# Single replacements in a minibinder against a SpoIIAA-like protein

Target, a SpoIIAA-like protein from Tropicimonas (possibly one domain of it): MPCPFRIHEDLHLLRVRYEGNVTLEEHRALETNIIAEPAFRVDLMRLSDCSRLTETDLGLTDFMPFLDRLQARVAGVEGRIRWAILAPSDLSYGMAHMWRSLLESSPTFDVRIFSDVEELLEFLDLDRPGMAEMLELDHGPTSA

Starting binder, 63 residues: MSKERRRKLIEELFDEAIEQAKELLKELKSSGLSDEAYKEKMEKLKQENRQAVPEILRKIEKQ

This is the structural model for those sequences.
Amino acid sequence: MPCPFRIHEDLHLLRVRYEGNVTLEEHRALETNIIAEPAFRVDLMRLSDCSRLTETDLGLTDFMPFLDRLQARVAGVEGRIRWAILAPSDLSYGMAHMWRSLLESSPTFDVRIFSDVEELLEFLDLDRPGMAEMLELDHGPTSA
Amino acid sequence: MSKERRRKLIEELFDEAIEQAKELLKELKSSGLSDEAYKEKMEKLKQENRQAVPEILRKIEKQ
Repeated sequence: MPCPFRIHEDLHLLRVRYEGNVTLEEHRALETNIIAEPAFRVDLMRLSDCSRLTETDLGLTDFMPFLDRLQARVAGVEGRIRWAILAPSDLSYGMAHMWRSLLESSPTFDVRIFSDVEELLEFLDLDRPGMAEMLELDHGPTSA
Repeated sequence: MSKERRRKLIEELFDEAIEQAKELLKELKSSGLSDEAYKEKMEKLKQENRQAVPEILRKIEKQ
């Protein structure tokens, strides 16, 4: 599954990892599966790990129906929902920026883009020992 | 090109593509077309918009 996800109830966090080539059909399935989870809540903090994204056929017009549904879903939420996007490549950064721009009209989300895992964790108040490993963000030093 | 300059270029090119797509969507929604004609033009717009991402990335690689 190119878009694995997990809801961490104890952290109030929805984590999604986008891997390889992400298609519109796969993104629609992801949305459906997330909403169907018993632990799903509309006010979960969000972590979108785009570090393994290499290709996508999604464009702006593909995101618009998803944005509409998302905004309707969170319309009653008071306060801000933090949304951290890990986007170290040009592709991932461009897609994350597009998403952030679309959400600027919504007061509900505080969307931020990171290339550094430790800064991302600090933003989510999750900068604790072992958290990068637990959230499968341990893209630490690797041999070239 | 520095990482910071590269990111700013990405933002500028995607912002341009976003605004162009919004303008085209606005024109299509106000066009008064039949349901069938609207669906056809919407699908064409979606296909063109999907090509914008790889085109932007190619421009960045050439810089």

The site was largely helical. On the target it comprised a stretch from Asp57 to Met64, which begins as a loop, and a helical surface from Asp90 to Leu102, with Leu24 and Ser115 nearby. The binder faced it with two helices. All structures and outcomes described here came from computation, and no affinity was measured. Each variant was compared with the current lead, initially the starting binder.

## 1. Arg6Glu

Arg6Glu, in binder helix 1, ranked lower than the current lead. Arginine had rested against target Asp90 and formed a salt bridge with it. Glutamate still touched Asp90 but brought a like charge close to it, and binder Phe14 lost contact with target Met98. Exchanging attraction for repulsion probably contributed to the drop.

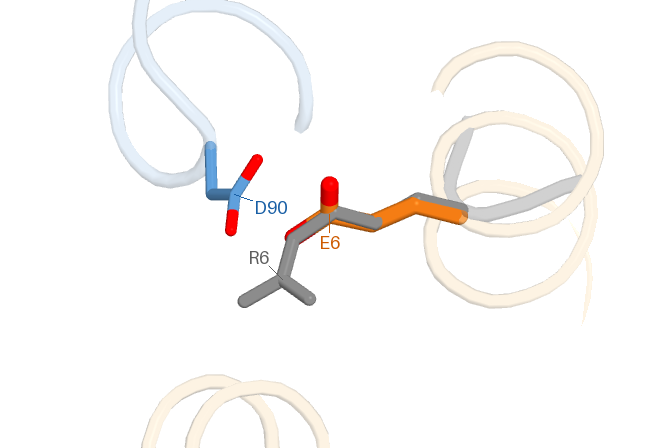
Arg6Glu beside target Asp90, with the old side chain in gray, the new one in orange and target residues in blue. Throughout, dashed lines are the polar contacts of just the one model drawn; a bond that most other predictions lack is treated as absent in the text.

## 2. Ile10Tyr

Ile10Tyr produced a large predicted loss. Isoleucine in helix 1 had packed against target Asp90 and Tyr93, and tyrosine reached Gly94 as well. However, binder Arg6, Asp15 and Ala21 lost their packing against target Asp90, His97 and Leu60, respectively. Changes spread so far along the helix suggest that the larger ring disturbed its fit.

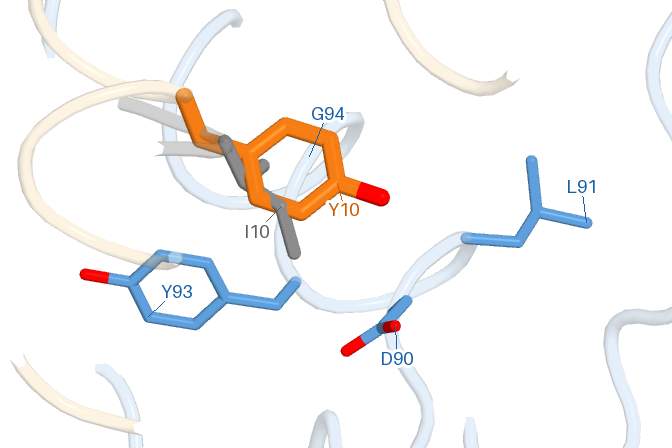
Ile10Tyr with target Asp90, Leu91, Tyr93 and Gly94.

## 3. Arg7Lys

With Arg7Lys, the ranking was essentially unchanged. Both side chains lay against target Tyr93 from helix 1. Each offers a long aliphatic stem and a positive tip, which may explain why they were interchangeable beside this aromatic ring. The current lead kept arginine.

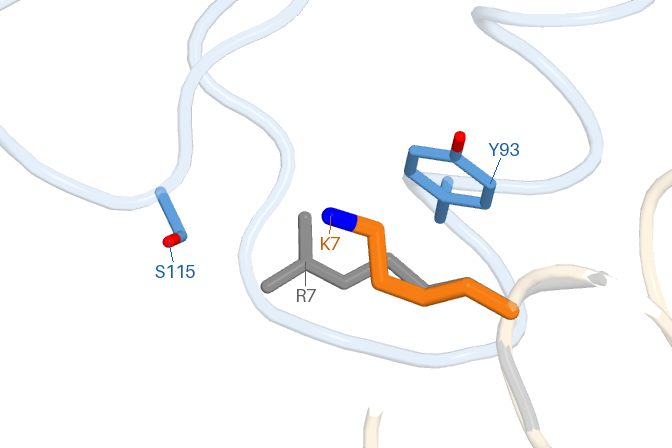
Arg7Lys with target Tyr93 and Ser115.

## 4. Lys46Ile

Lys46Ile, in helix 2, ranked far lower. Lysine had only grazed target Thr61 and Asp62, whereas isoleucine packed against both and against Pro65. Binder Arg50 gained a salt bridge to target Asp57, but binder Leu25 separated from target Thr61. Binder Asn49 also lost its contact with target Gly59 and its hydrogen bond to the Leu60 backbone. The branched side chain may have gained its packing at the expense of its neighbours.

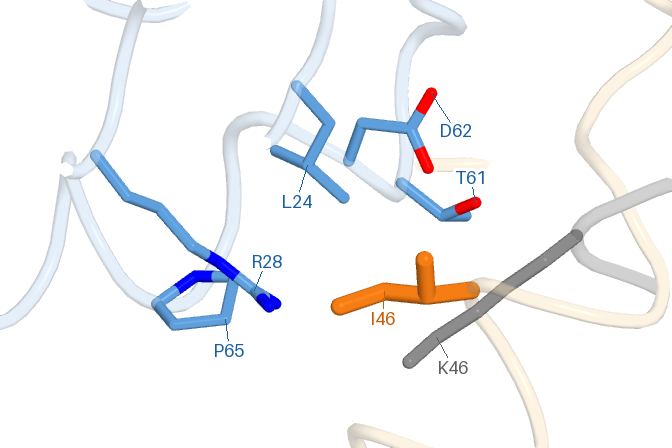
Lys46Ile with target residues including Thr61, Asp62 and Pro65.

## 5. Ile60Trp

A large predicted loss followed Ile60Trp, near the end of helix 2. Isoleucine had made only marginal contact with target Asp90; tryptophan packed against it and donated a hydrogen bond. Binder Arg50 gained packing against target Asp62, but binder Phe14, Ile18 and Leu57 lost theirs against target Met98, Leu60 and Asp90, respectively. Accommodating the bulky indole apparently cost more than its new contacts returned.

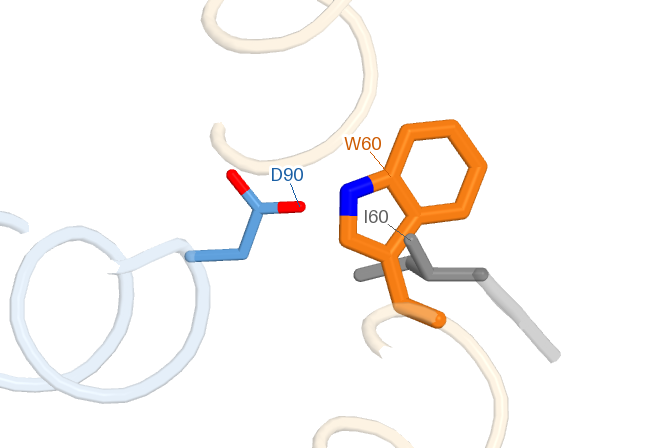
Ile60Trp beside target Asp90.

## 6. Phe14Ser

Phe14Ser ranked level with the current lead. The helix 1 phenylalanine had covered target Gly94 and Met98, while serine merely brushed His97. Binder Asp15 and Asn49 lost packing against target His97 and Thr61, respectively. Meanwhile, binder Val53 reached target Gly94, and binder Arg50 settled against target Leu58 and Asp62. These helix 2 contacts may have compensated for the missing ring. The replacement was not retained.

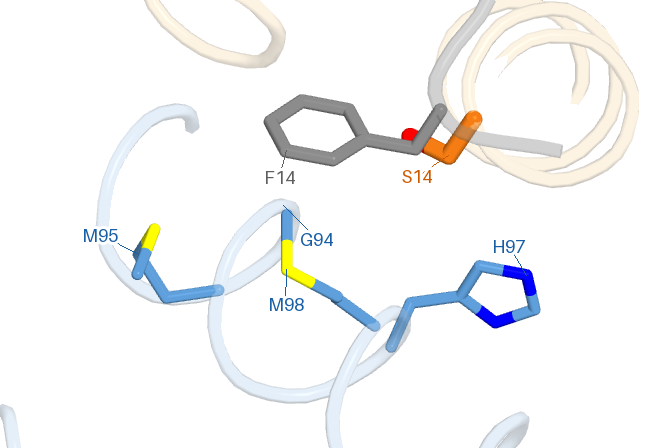
Phe14Ser with target Gly94, Met95, His97 and Met98.

## 7. Arg6Tyr

Arg6Tyr fell far below the current lead. The salt bridge and packing between arginine and target Asp90 gave way to a glancing tyrosine contact. As with glutamate, the result suggested that this acidic target residue is best met by a positive partner, which an uncharged ring cannot supply.

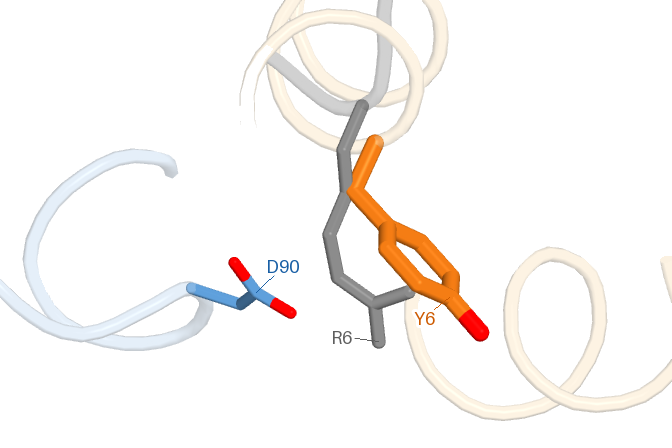
Arg6Tyr beside target Asp90.

## 8. Ile10Lys

The predicted loss for Ile10Lys was large. Lysine preserved isoleucine's packing against target Asp90 and Tyr93 and added a salt bridge to Asp90. Binder Phe14 and Ile18 also gained contacts with target Tyr93 and Ser101, respectively. However, binder Arg6 no longer packed against Asp90, and Tyr93 lost both its contact with binder Arg7 and its hydrogen bond to binder Glu11. Together with the tyrosine variant, this suggested that a compact hydrophobic residue at position 10 best accommodates the surrounding contacts.

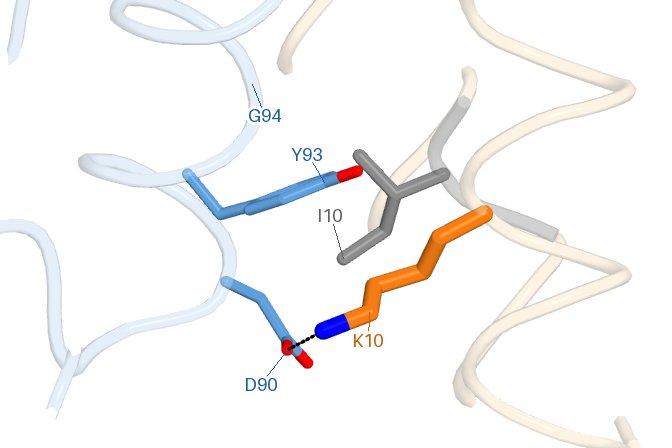
Ile10Lys with target Asp90, Tyr93 and Gly94.

## 9. Lys22Asn

Lys22Asn brought no appreciable change and was not adopted. Lysine in helix 1 had skimmed target Leu60, and asparagine made similarly faint contact with Leu60 and Met64. Binder Phe14 lost its packing against target Met98. Neither polar side chain engaged this hydrophobic patch closely, consistent with the similar rankings.

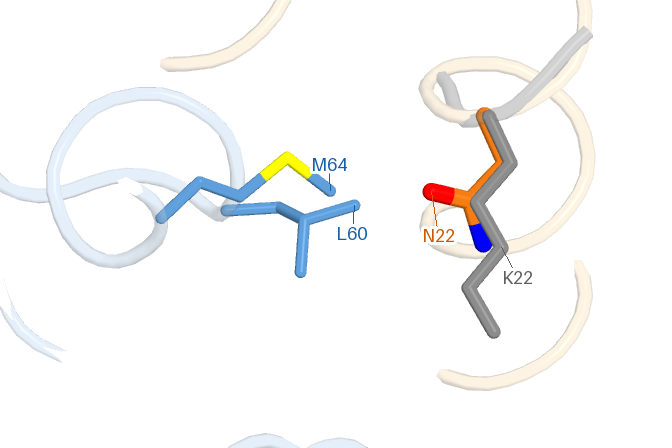
Lys22Asn with target Leu60 and Met64.

## 10. Phe14Tyr

Phe14Tyr ranked lower. Tyrosine covered target Gly94 and Met98 as phenylalanine had, but binder Val53 lost contact with target Met95. Because serine had been tolerated here, polarity alone was an unlikely cause. More plausibly, the hydroxyl extended the ring into space too tight for it.

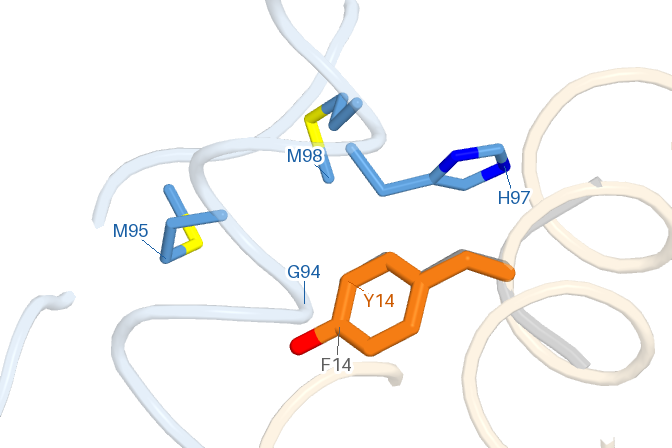
Phe14Tyr with target Gly94, Met95, His97 and Met98.

## 11. Arg50Asn

Arg50Asn, in helix 2, gave a predicted loss. Arginine had packed against target Asp57, hydrogen-bonded to its backbone and formed a salt bridge with Asp62. Asparagine bonded to the backbones of Asp57 and Gly59, while binder Lys46 took over the bridge to Asp62. Binder Asn49 lost its packing against target Gly59 and Thr61, along with its bond to the Thr61 backbone. The short, neutral amide seemed an incomplete substitute for arginine on this acidic stretch.

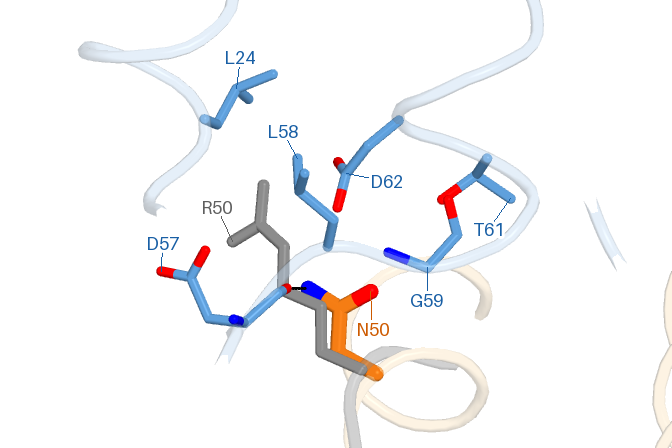
Arg50Asn with target residues including Asp57, Gly59, Thr61 and Asp62.

## 12. Glu61Gln

The ranking held steady with Glu61Gln. Neither side chain at this position, near the end of binder helix 2, made a persistent contact with the target. Removing the negative charge thus had no evident benefit, and the current lead stood.

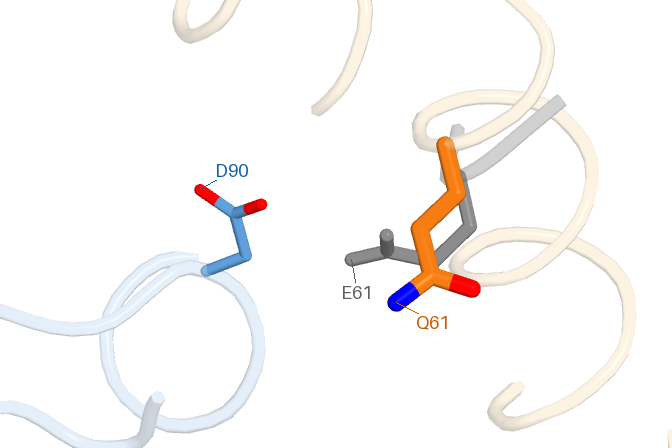
Glu61Gln with target Asp90.

## 13. Leu25Arg

Leu25Arg ranked much lower than the current lead. Leucine in helix 1 had packed against target Thr61. Arginine instead lay against Met64 and Leu67 and formed a salt bridge with Asp68, while binder Ile18 gained contact with target Ser101. Binder Asn49 lost its hydrogen bonds to the backbones of target Leu60 and Thr61, and binder Asp15 lost packing against target His97. The long, charged side chain appeared to favor a shifted pose that sacrificed these interactions.

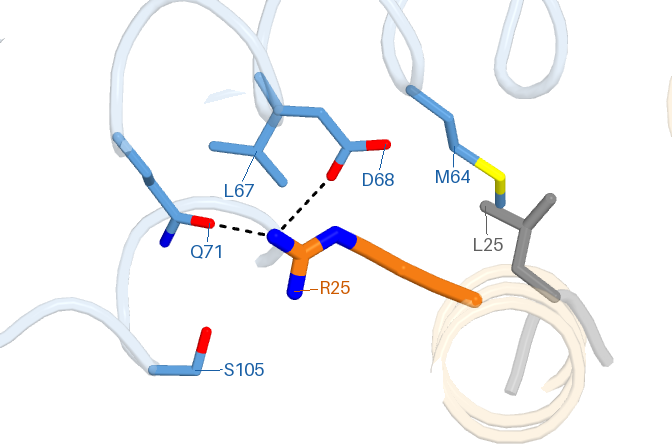
Leu25Arg with target residues including Met64, Leu67 and Asp68, with the old binder laid onto the new pose.

## 14. Glu61Arg

Glu61Arg made no meaningful difference and was not carried forward. Like glutamate and glutamine, arginine found no lasting partner on the target. Negative, neutral and positive residues had now ranked alike at binder position 61, suggesting that its charge mattered little.

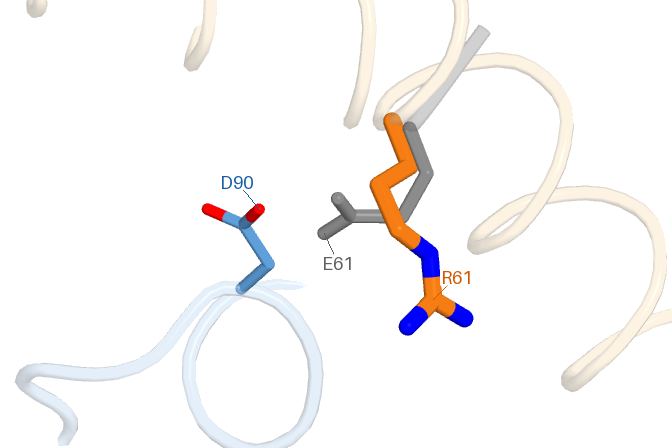
Glu61Arg with target Asp90.

## 15. Glu55Asp

Glu55Asp ranked higher and became the current lead. The replacement shortened a helix 2 side chain by one methylene group while preserving its charge. Neither residue made steady contact with the target, so the contacts did not explain the predicted gain.

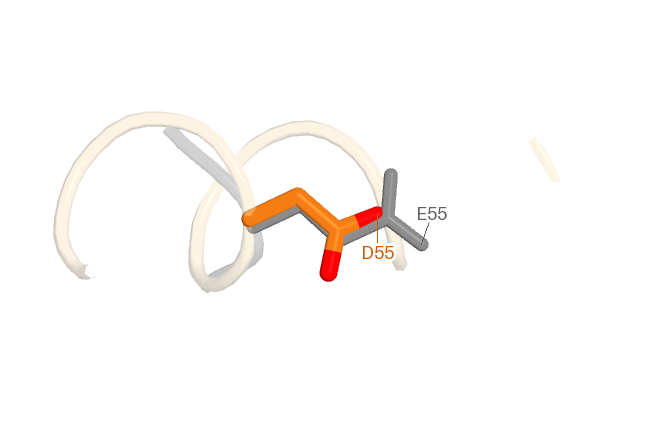
Glu55Asp, with no target residue close enough to be drawn.

## 16. Arg6Asn

Arg6Asn caused a large predicted loss relative to the new lead. Asparagine hydrogen-bonded to target Asp90 but lacked arginine's salt bridge and packing, and binder Leu25 lost contact with target Thr61. Every replacement at position 6 had removed a long cationic side chain and ranked lower, implying that a neutral hydrogen bond was insufficient. The contacts did not explain why the repulsive glutamate had cost less than the neutral residues.

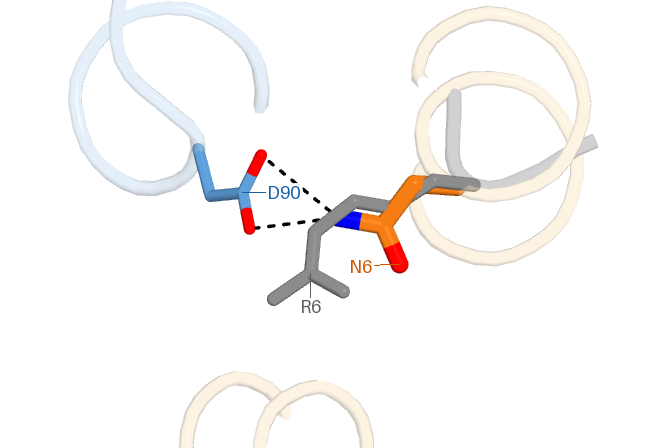
Arg6Asn beside target Asp90.

## 17. Asn49Ser

A predicted gain accompanied Asn49Ser, which joined Glu55Asp in the current lead. In the preceding lead, this helix 2 asparagine had packed against target Thr61 without the backbone hydrogen bonds seen in the starting model. Serine kept the packing and restored bonds to the backbones of target Leu60 and Thr61. Binder Lys22 also gained packing against target Met64. A short hydroxyl side chain may fit more readily against the backbone where the target's loop enters a helix.

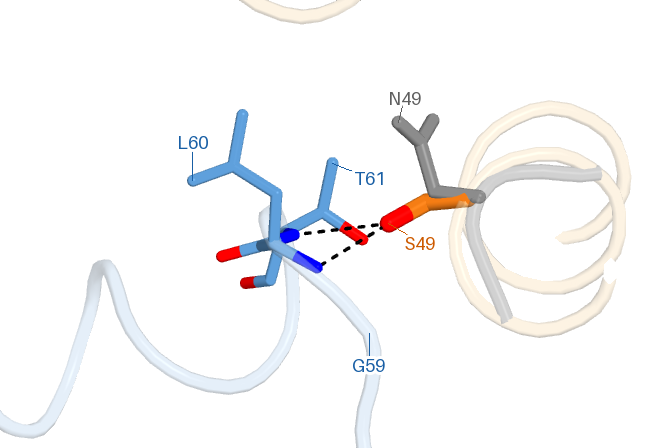
Asn49Ser with target Gly59, Leu60 and Thr61.

## 18. Lys22Leu

Lys22Leu ranked on a par with the current lead and was not retained. Lysine now packed against target Met64, and leucine contacted both Met64 and Leu60. However, binder Leu25 lost its own contact with Met64. The hydrophobic replacement may therefore have redistributed packing over this patch with little net benefit.

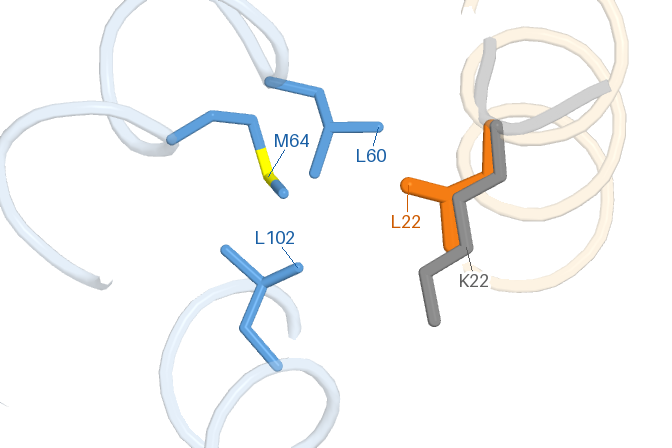
Lys22Leu with target Leu60, Met64 and Leu102.

## Final design

The best design carried Asn49Ser + Glu55Asp. It ranked higher than the starting binder, and its interface was predicted with confidence.

Final sequence: MSKERRRKLIEELFDEAIEQAKELLKELKSSGLSDEAYKEKMEKLKQESRQAVPDILRKIEKQ

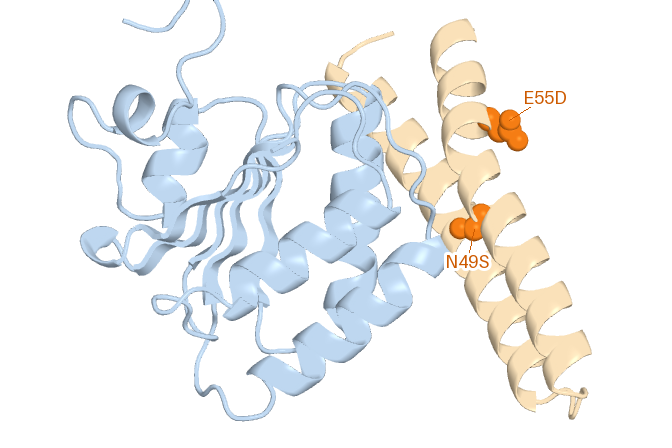
The final complex, with the target in pale blue, the binder in pale orange and the side chains that differ from the start as orange spheres.

## What the predictions favor

Around target Asp90 and Tyr93, the predictions favored arginine at binder position 6 for the salt bridge and compact, hydrophobic isoleucine at position 10. Position 7 accepted either arginine or lysine. Binder Glu11 engaged target Tyr93, His97 and Arg100, and binder Asp15 bonded to His97, although neither was varied.

Along the target's Asp57 to Met64 stretch, the preferred binder residues were serine at position 49 for backbone hydrogen bonds, arginine at 50 to pair with target Asp62, and leucine at 25 for nonpolar packing. Binder Ile18, Ala21, Leu45, Val53 and Leu57 supplied further hydrophobic contacts but were untested. Binder position 14 tolerated phenylalanine or serine, and positions 22 and 61 accepted every residue tried. Aspartate was favored at binder position 55 for no evident structural reason.

The predictions argued against removing the positive charge at binder position 6 or 50, introducing one at 10 or 25, adding aromatic bulk at 10, 14 or 60, and placing isoleucine at 46. New salt bridges or extra packing repeatedly accompanied lower rankings when established contacts were lost elsewhere, so the models favored side chains that fitted without displacing their neighbours.